A nanobody against a Haladaptatus YD repeat-containing protein

A leucine standing out from a helix, with acidic side chains on the preceding turns and an arginine next door, marked this site on a YD repeat-containing protein from Haladaptatus. The binder was a 121-residue nanobody. Nothing was tested at the bench, so all structures and outcomes here are computed predictions.

Target sequence: MPHRDSDYTPLSPMATEALTHLRTRFGSSESFTYEQAGRVLREHDIESVLVDDLLETLLLRGYLYEVGDNLRITD

Starting nanobody: QVQLVESGGGLVQAGGSLRLSCAASGRTDGIAPMGWFRQAPGKEREFVAVVSRGSDYTDYAHSVKGRFTISRDNAKNTVYLQMNSLKPEDTAVYYCAVLVRLSSSSYQKYWGQGTQVTVSS

Predicted structure:
Amino acid sequence: MPHRDSDYTPLSPMATEALTHLRTRFGSSESFTYEQAGRVLREHDIESVLVDDLLETLLLRGYLYEVGDNLRITD
Amino acid sequence: QVQLVESGGGLVQAGGSLRLSCAASGRTDGIAPMGWFRQAPGKEREFVAVVSRGSDYTDYAHSVKGRFTISRDNAKNTVYLQMNSLKPEDTAVYYCAVLVRLSSSSYQKYWGQGTQVTVSS
């Protein structure tokens, strides 16, 4: 595991995995719904109980943001 | 609308400890994750810690792992940050933030006013 400033890790492994799945499915300029995001995470075997926690954490931390009724991934 | 009030900041010597609290009031039934951010003078606000509604997910900035612990008491709608082994580099205004679920697909972020933490050498 990285141990110094040169090996920055801003998210937990679980949140990083979730974000990676979203980045693989959706483009950086692509809008998607909360439900579409949740489906992607569940399809990659993330437990349903954690899906909301992870998406909400990504929203709070600014890795996702709202555009109208949809979401986008922050560049 | 939700109001957030931070408390517990102050002046402490390096190596010391502080416990921050942030109490949410108003329409609190939709509060989802709660977290802490900080901003030192002349710097951008940075993430410190987050805890999910059920407390089964937490995350920390690398610079504070092992020293800071986030927790929450949902009955009091309050989030805490226990800060141990404080360093001068931890000097900043600490802000509480929450994400409130307004609908199945809509959220609102709220910020507190901030509480100053000053760590002297």

Numbering is sequential along each chain and follows no antibody scheme. That leucine, Leu60, lay against the binder's Pro33 in CDR1 and Lys109 in CDR3, while CDR2 covered the helix near target Asp53. Each step was made on the baseline, the best design up to then, and compared with it.

With serine in place of Tyr57, arginine in place of Ser105 and glutamine in place of Ser106, predicted binding was reduced. Tyr57 in CDR2 had hydrogen-bonded to target Ser12 and rested on Asp53, Leu54 and Thr57, whereas serine held no lasting contact. In CDR3, Arg105 formed a salt bridge with target Glu35 and Gln106 bonded to Asp69, apparently too little compensation for the ring.

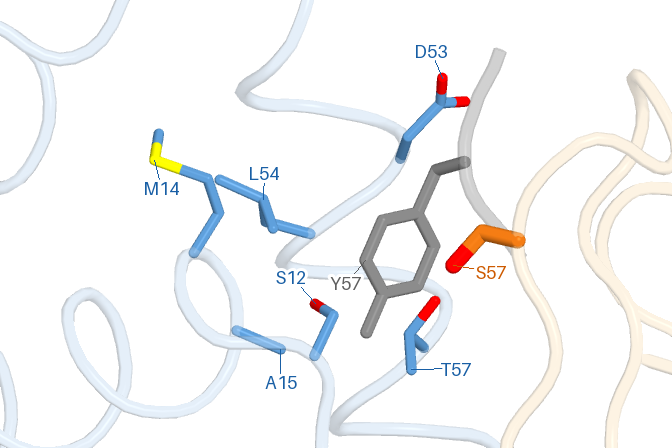
Serine in place of Tyr57 near target Ser12, Asp53, Leu54 and Thr57, with the old side chain gray, the new one orange and target residues blue. Here and below, any dashes link polar atoms that lie close in one sampled model; some don't hold up in repeat predictions, and the text doesn't count them.

Glycine in place of Tyr57, with aspartate in place of Lys109, was predicted to be strongly affinity-reducing. The variant could not be placed reliably on the target. Losing the ring, along with the lysine that lay on target Leu60 and bonded to its backbone, may have loosened two anchors at once.

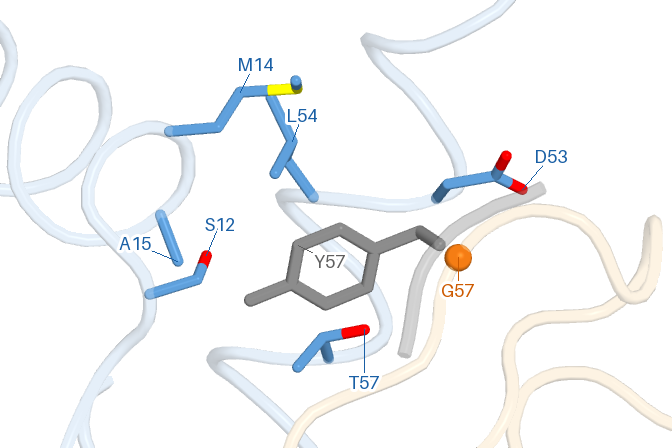
Glycine in place of Tyr57, overlaid on the baseline pose near target Ser12, Asp53 and Leu54.

The form with leucine in place of Ala32, histidine in place of Ser106 and arginine in place of Tyr107 performed better in the model and became the baseline. Arginine gave up tyrosine's hydrogen bonds to target Tyr34 and Glu56, but kept the backbone bond to Glu66 and added a salt bridge to it. His106 also bonded to that strand glutamate, Ser105 engaged target Asp69, and Leu32 sat on Glu56 as alanine had. Positive charge and hydrogen-bond donors plausibly suited this acidic patch, though no substitution was tested alone.

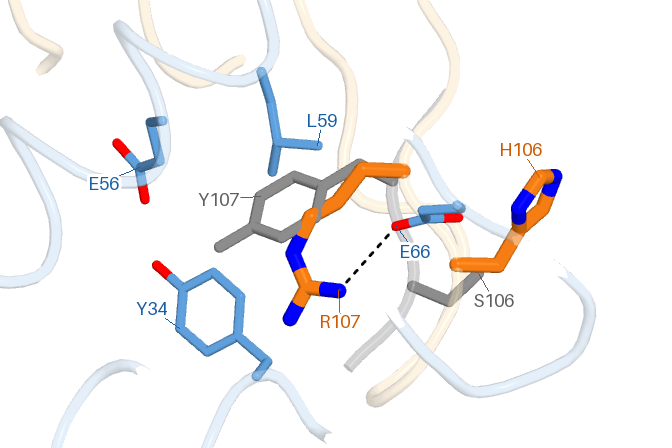
Arginine in place of Tyr107 and histidine in place of Ser106, with target Tyr34, Glu56, Leu59 and Glu66.

According to the model, alanine in place of Leu32, leucine in place of Pro33 and tyrosine in place of Arg107 decreased binding. Tyrosine recovered its old contacts at the expense of the salt bridge to target Glu66, and Ala32 only grazed Glu56. Leu33 reached target Thr57, but Ser105 lost its bond to Asp69, suggesting a weaker hold on the acidic patch.

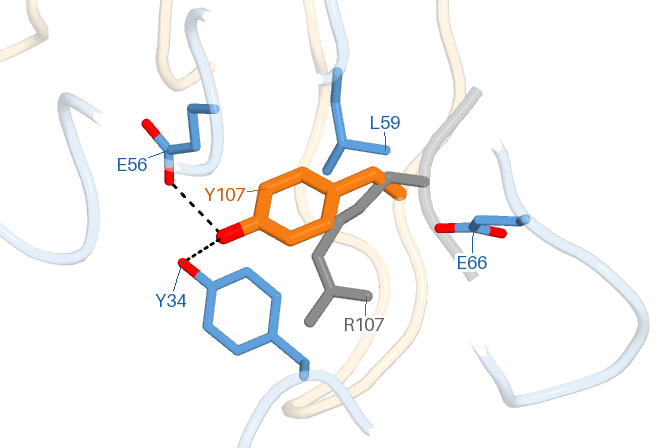
Tyrosine in place of Arg107, with target Tyr34, Glu56, Leu59 and Glu66.

With asparagine in place of Val50, tryptophan in place of Tyr57 and histidine in place of Ser105, the nanobody was expected to be a far inferior binder. Tryptophan reached target Met14 but lost the Ser12 bond and the Thr57 contact. His105 traded serine's bond to target Asp69 for one to Glu35, and Asn50 brought a polar group near Leu60 without finding a partner.

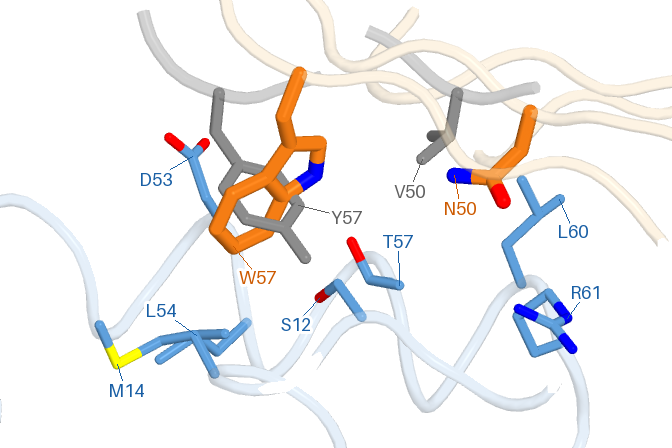
Tryptophan in place of Tyr57 and asparagine in place of Val50, with target Ser12, Met14, Thr57 and Leu60.

For leucine in place of Asp59, asparagine in place of Leu99 and methionine in place of Ser104, the computed result was a large loss of binding. Leucine could not reproduce the hydrogen bonds from CDR2's Asp59 to target Ser12. In CDR3, Asn99 touched target Leu60 instead of Glu56 and Leu59, and Met104 hardly met the target. Polar and nonpolar groups had probably each landed where the other fitted better.

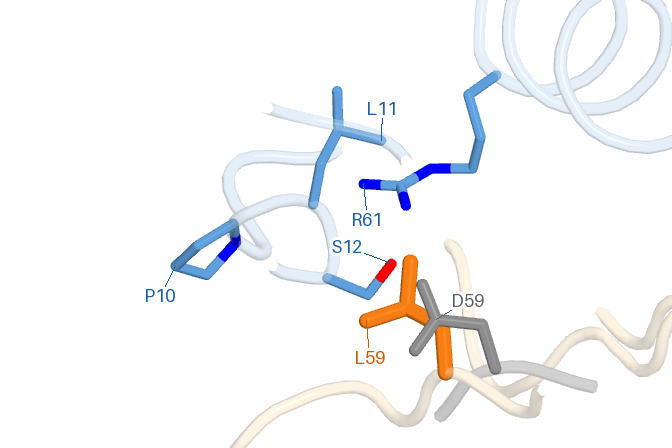
Leucine in place of Asp59, with target Leu11, Ser12 and Arg61.

With leucine in place of Pro33 and threonine in place of Ser105, predicted binding was roughly maintained, and the baseline stayed. Threonine's hydroxyl preserved the bond to target Asp69. Leu33 added contact with target Thr57 while the binder's Tyr57 lost it and Ser52 left Asp53, so gains and losses may have cancelled.

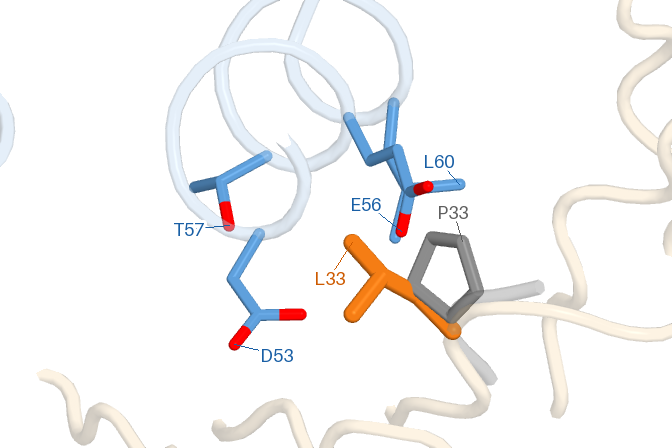
Leucine in place of Pro33, with target Glu56, Thr57 and Leu60.

Lysine in place of Ser52, tyrosine in place of Leu99 and asparagine in place of Arg107 were together modelled as strongly affinity-reducing. No trustworthy pose emerged to explain this. Bulkier residues at 52 and 99 could have crowded the target helix, and neutral asparagine could not have kept the salt bridge to target Glu66.

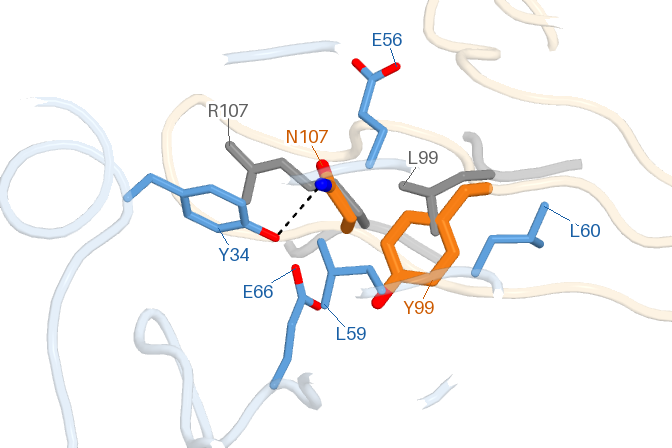
Asparagine in place of Arg107 and tyrosine in place of Leu99, overlaid on the baseline pose near target Tyr34, Glu56, Leu59 and Glu66.

The form with lysine in place of Pro33, tryptophan in place of Arg107 and asparagine in place of Lys109 performed worse in the prediction. Lys33 made salt bridges to target Asp53 and Glu56 but left Leu60. Tryptophan spread over target Tyr34, Leu59 and Leu71 with no charge for Glu66, and Asn109 bonded to the backbone of Leu59 instead of Leu60. The new ion pairs seemingly did not repay what was given up.

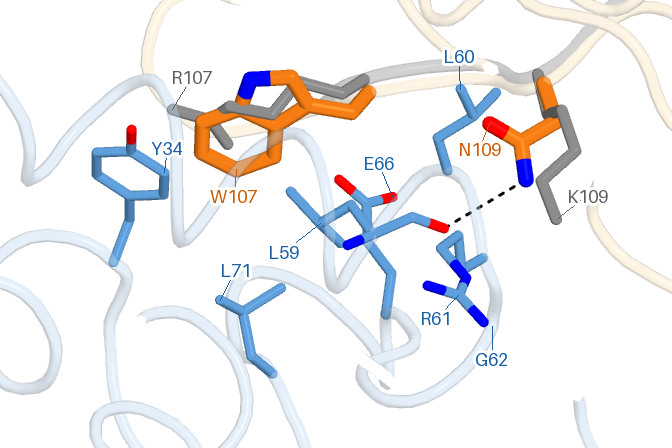
Tryptophan in place of Arg107 and asparagine in place of Lys109, with target Tyr34, Leu59, Leu60, Glu66 and Leu71.

In the model, isoleucine in place of Ser52, valine in place of Leu99 and phenylalanine in place of Ser104 decreased binding sharply. The nanobody shifted, with Ile52 on target Thr57 instead of Asp53, and Tyr57 drawn off Asp53 and Leu54. Val99 kept leucine's partners and Phe104 merely brushed target Tyr34, so disruption of CDR2 seemed the likelier cause.

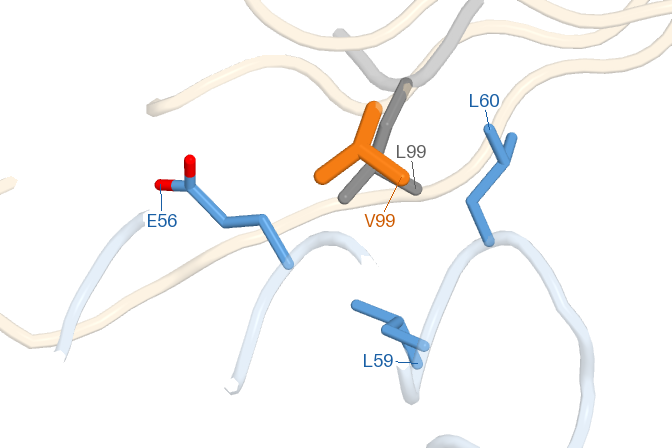
Valine in place of Leu99, with target Glu56, Leu59 and Leu60.

With alanine in place of Pro33, proline in place of Ser105 and asparagine in place of His106, a much poorer binder was predicted. Ala33 fell short of target Leu60, and Pro105 had no hydroxyl for Asp69. Target Glu66 lost both the histidine's hydrogen bond and the Arg107 salt bridge, leaving the acidic patch largely without polar partners.

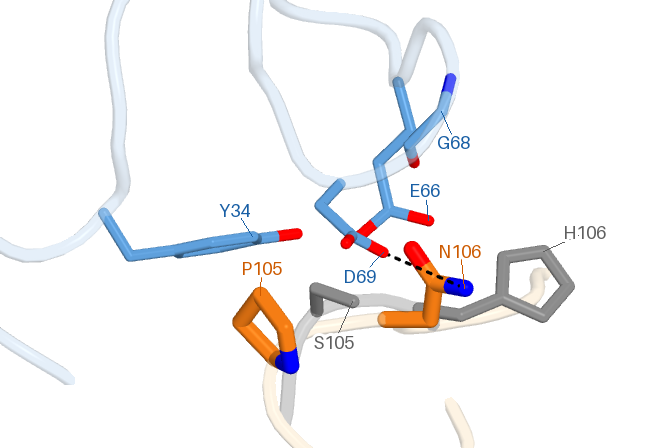
Proline in place of Ser105 and asparagine in place of His106, with target Glu66, Gly68 and Asp69.

For asparagine in place of Pro33, leucine in place of Tyr57 and histidine in place of Ser105, computed binding showed a large loss. Asn33 bonded to target Thr57 but abandoned Leu60. Leu57 lay on target Leu50 and Asp53, away from Ser12 and Leu54, and His105 touched Asp69 without bonding to it. Each CDR had thus given something up.

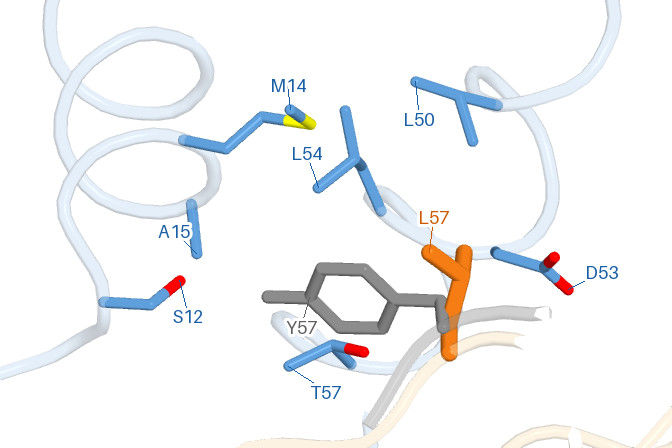
Leucine in place of Tyr57, with target Ser12, Leu50, Asp53 and Leu54.

With isoleucine in place of Tyr57, lysine in place of Ser105 and leucine in place of Lys109, predicted binding was greatly reduced. The aliphatic replacements still met the helix but could not hydrogen-bond to target Ser12 or the Leu60 backbone, and the nanobody moved. Lys105 paired with target Asp69 while Arg107 lost its bridge to Glu66, so the relocated charge probably bought little.

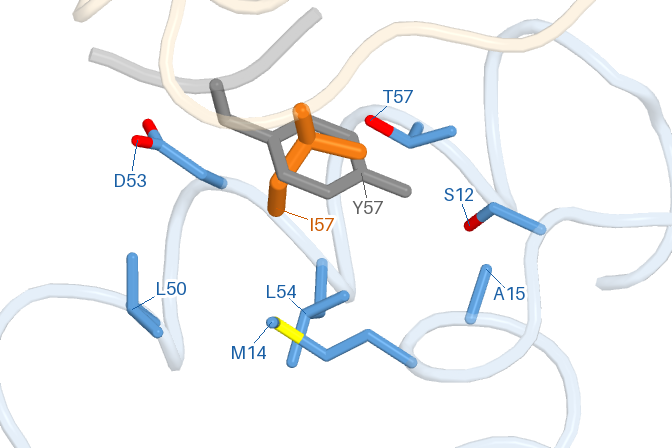
Isoleucine in place of Tyr57, with target Ser12, Asp53, Leu54 and Thr57.

Serine in place of each of Leu32, Asp56 and His106 was affinity-reducing in the prediction. Ser56 turned a like-charge approach to target Asp53 into a hydrogen bond, and Ser32 bonded to target Glu56 where leucine had packed. However, Ser106 scarcely reached target Glu66, and Arg107 switched its salt bridge from Glu66 to Glu56, which may have outweighed the relief in CDR2.

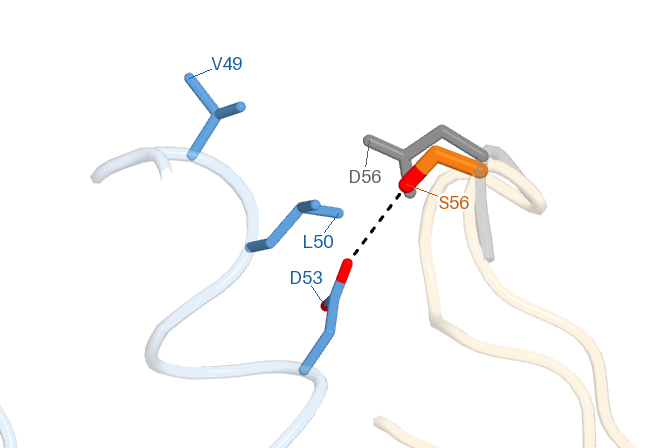
Serine in place of Asp56, with target Val49, Leu50 and Asp53.

The form with leucine in place of Pro33 and threonine in place of Ser55 performed better in the model and became the baseline. Ser55 had made no stable contact, but Thr55 hydrogen-bonded to target Asp53, as Ser52 now did, and the binder's Asp56 no longer sat close to that carboxylate. Leu33 covered target Glu56, Thr57 and Leu60. Since Leu33 had brought no gain alongside Thr105, Thr55 was the likelier contributor, although it was never tried alone.

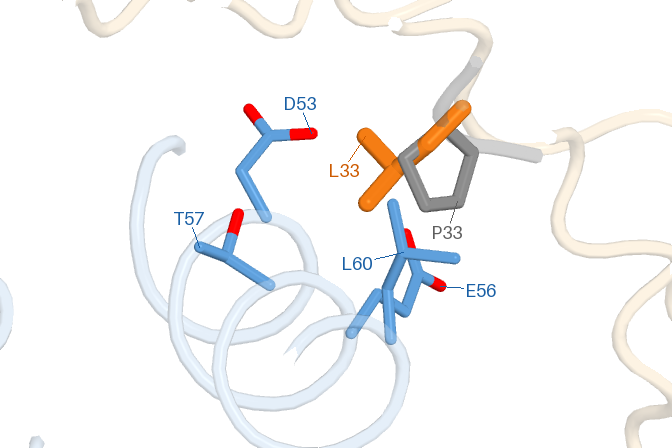
Leucine in place of Pro33, with target Asp53, Glu56, Thr57 and Leu60.

According to the model, asparagine in place of Ser52 and isoleucine in place of Ala97 decreased binding greatly. Asn52 kept the bond to target Asp53, Ile97 in CDR3 gained packing against Leu60, and Leu33 lost touch with Thr57. These contacts did not explain so large a drop.

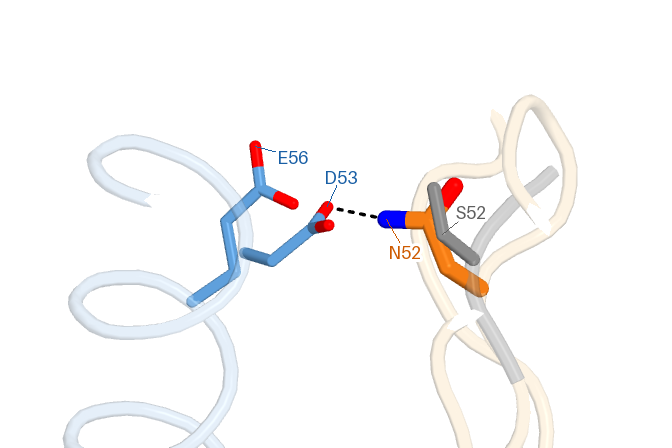
Asparagine in place of Ser52, with target Asp53 and Glu56.

The best design came from the fifteenth step and was predicted to bind far better than the start. It carried Leu32, Leu33, Thr55, His106 and Arg107.

Final nanobody: QVQLVESGGGLVQAGGSLRLSCAASGRTDGILLMGWFRQAPGKEREFVAVVSRGTDYTDYAHSVKGRFTISRDNAKNTVYLQMNSLKPEDTAVYYCAVLVRLSSSHRQKYWGQGTQVTVSS

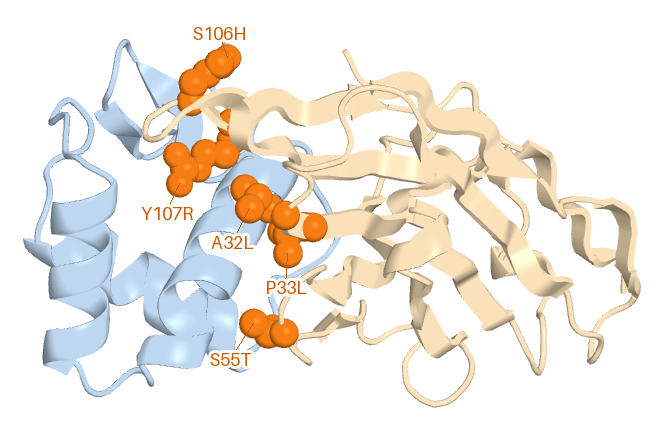
The whole final complex, with the target pale blue, the binder pale orange and side chains that differ from the start as orange spheres.

The predictions favored nonpolar cover along the target helix and polar partners for the acids on either side. Leucines at binder positions 32, 33 and 99 together covered target Glu56, Thr57, Leu59 and Leu60, while Lys109 bonded to the backbone at the helix end and framework Phe37 and Phe47 lay against Arg61. In CDR2, the preference was for small hydroxyl side chains at 52 and 55 facing target Asp53, tyrosine at 57 over Asp53 and Leu54, and aspartate at 59 for Ser12. In CDR3, it was for serine or threonine at 105 facing target Asp69, histidine at 106 for Glu66, and arginine at 107 across Tyr34 and Leu59, with its backbone bonded to Glu66.

The predictions argued against enlarging Ser52, replacing Tyr57, Leu99 or Lys109, and trading contacts with target Glu66 for salt bridges elsewhere. Because substitutions always came in groups, each of these preferences remained an inference.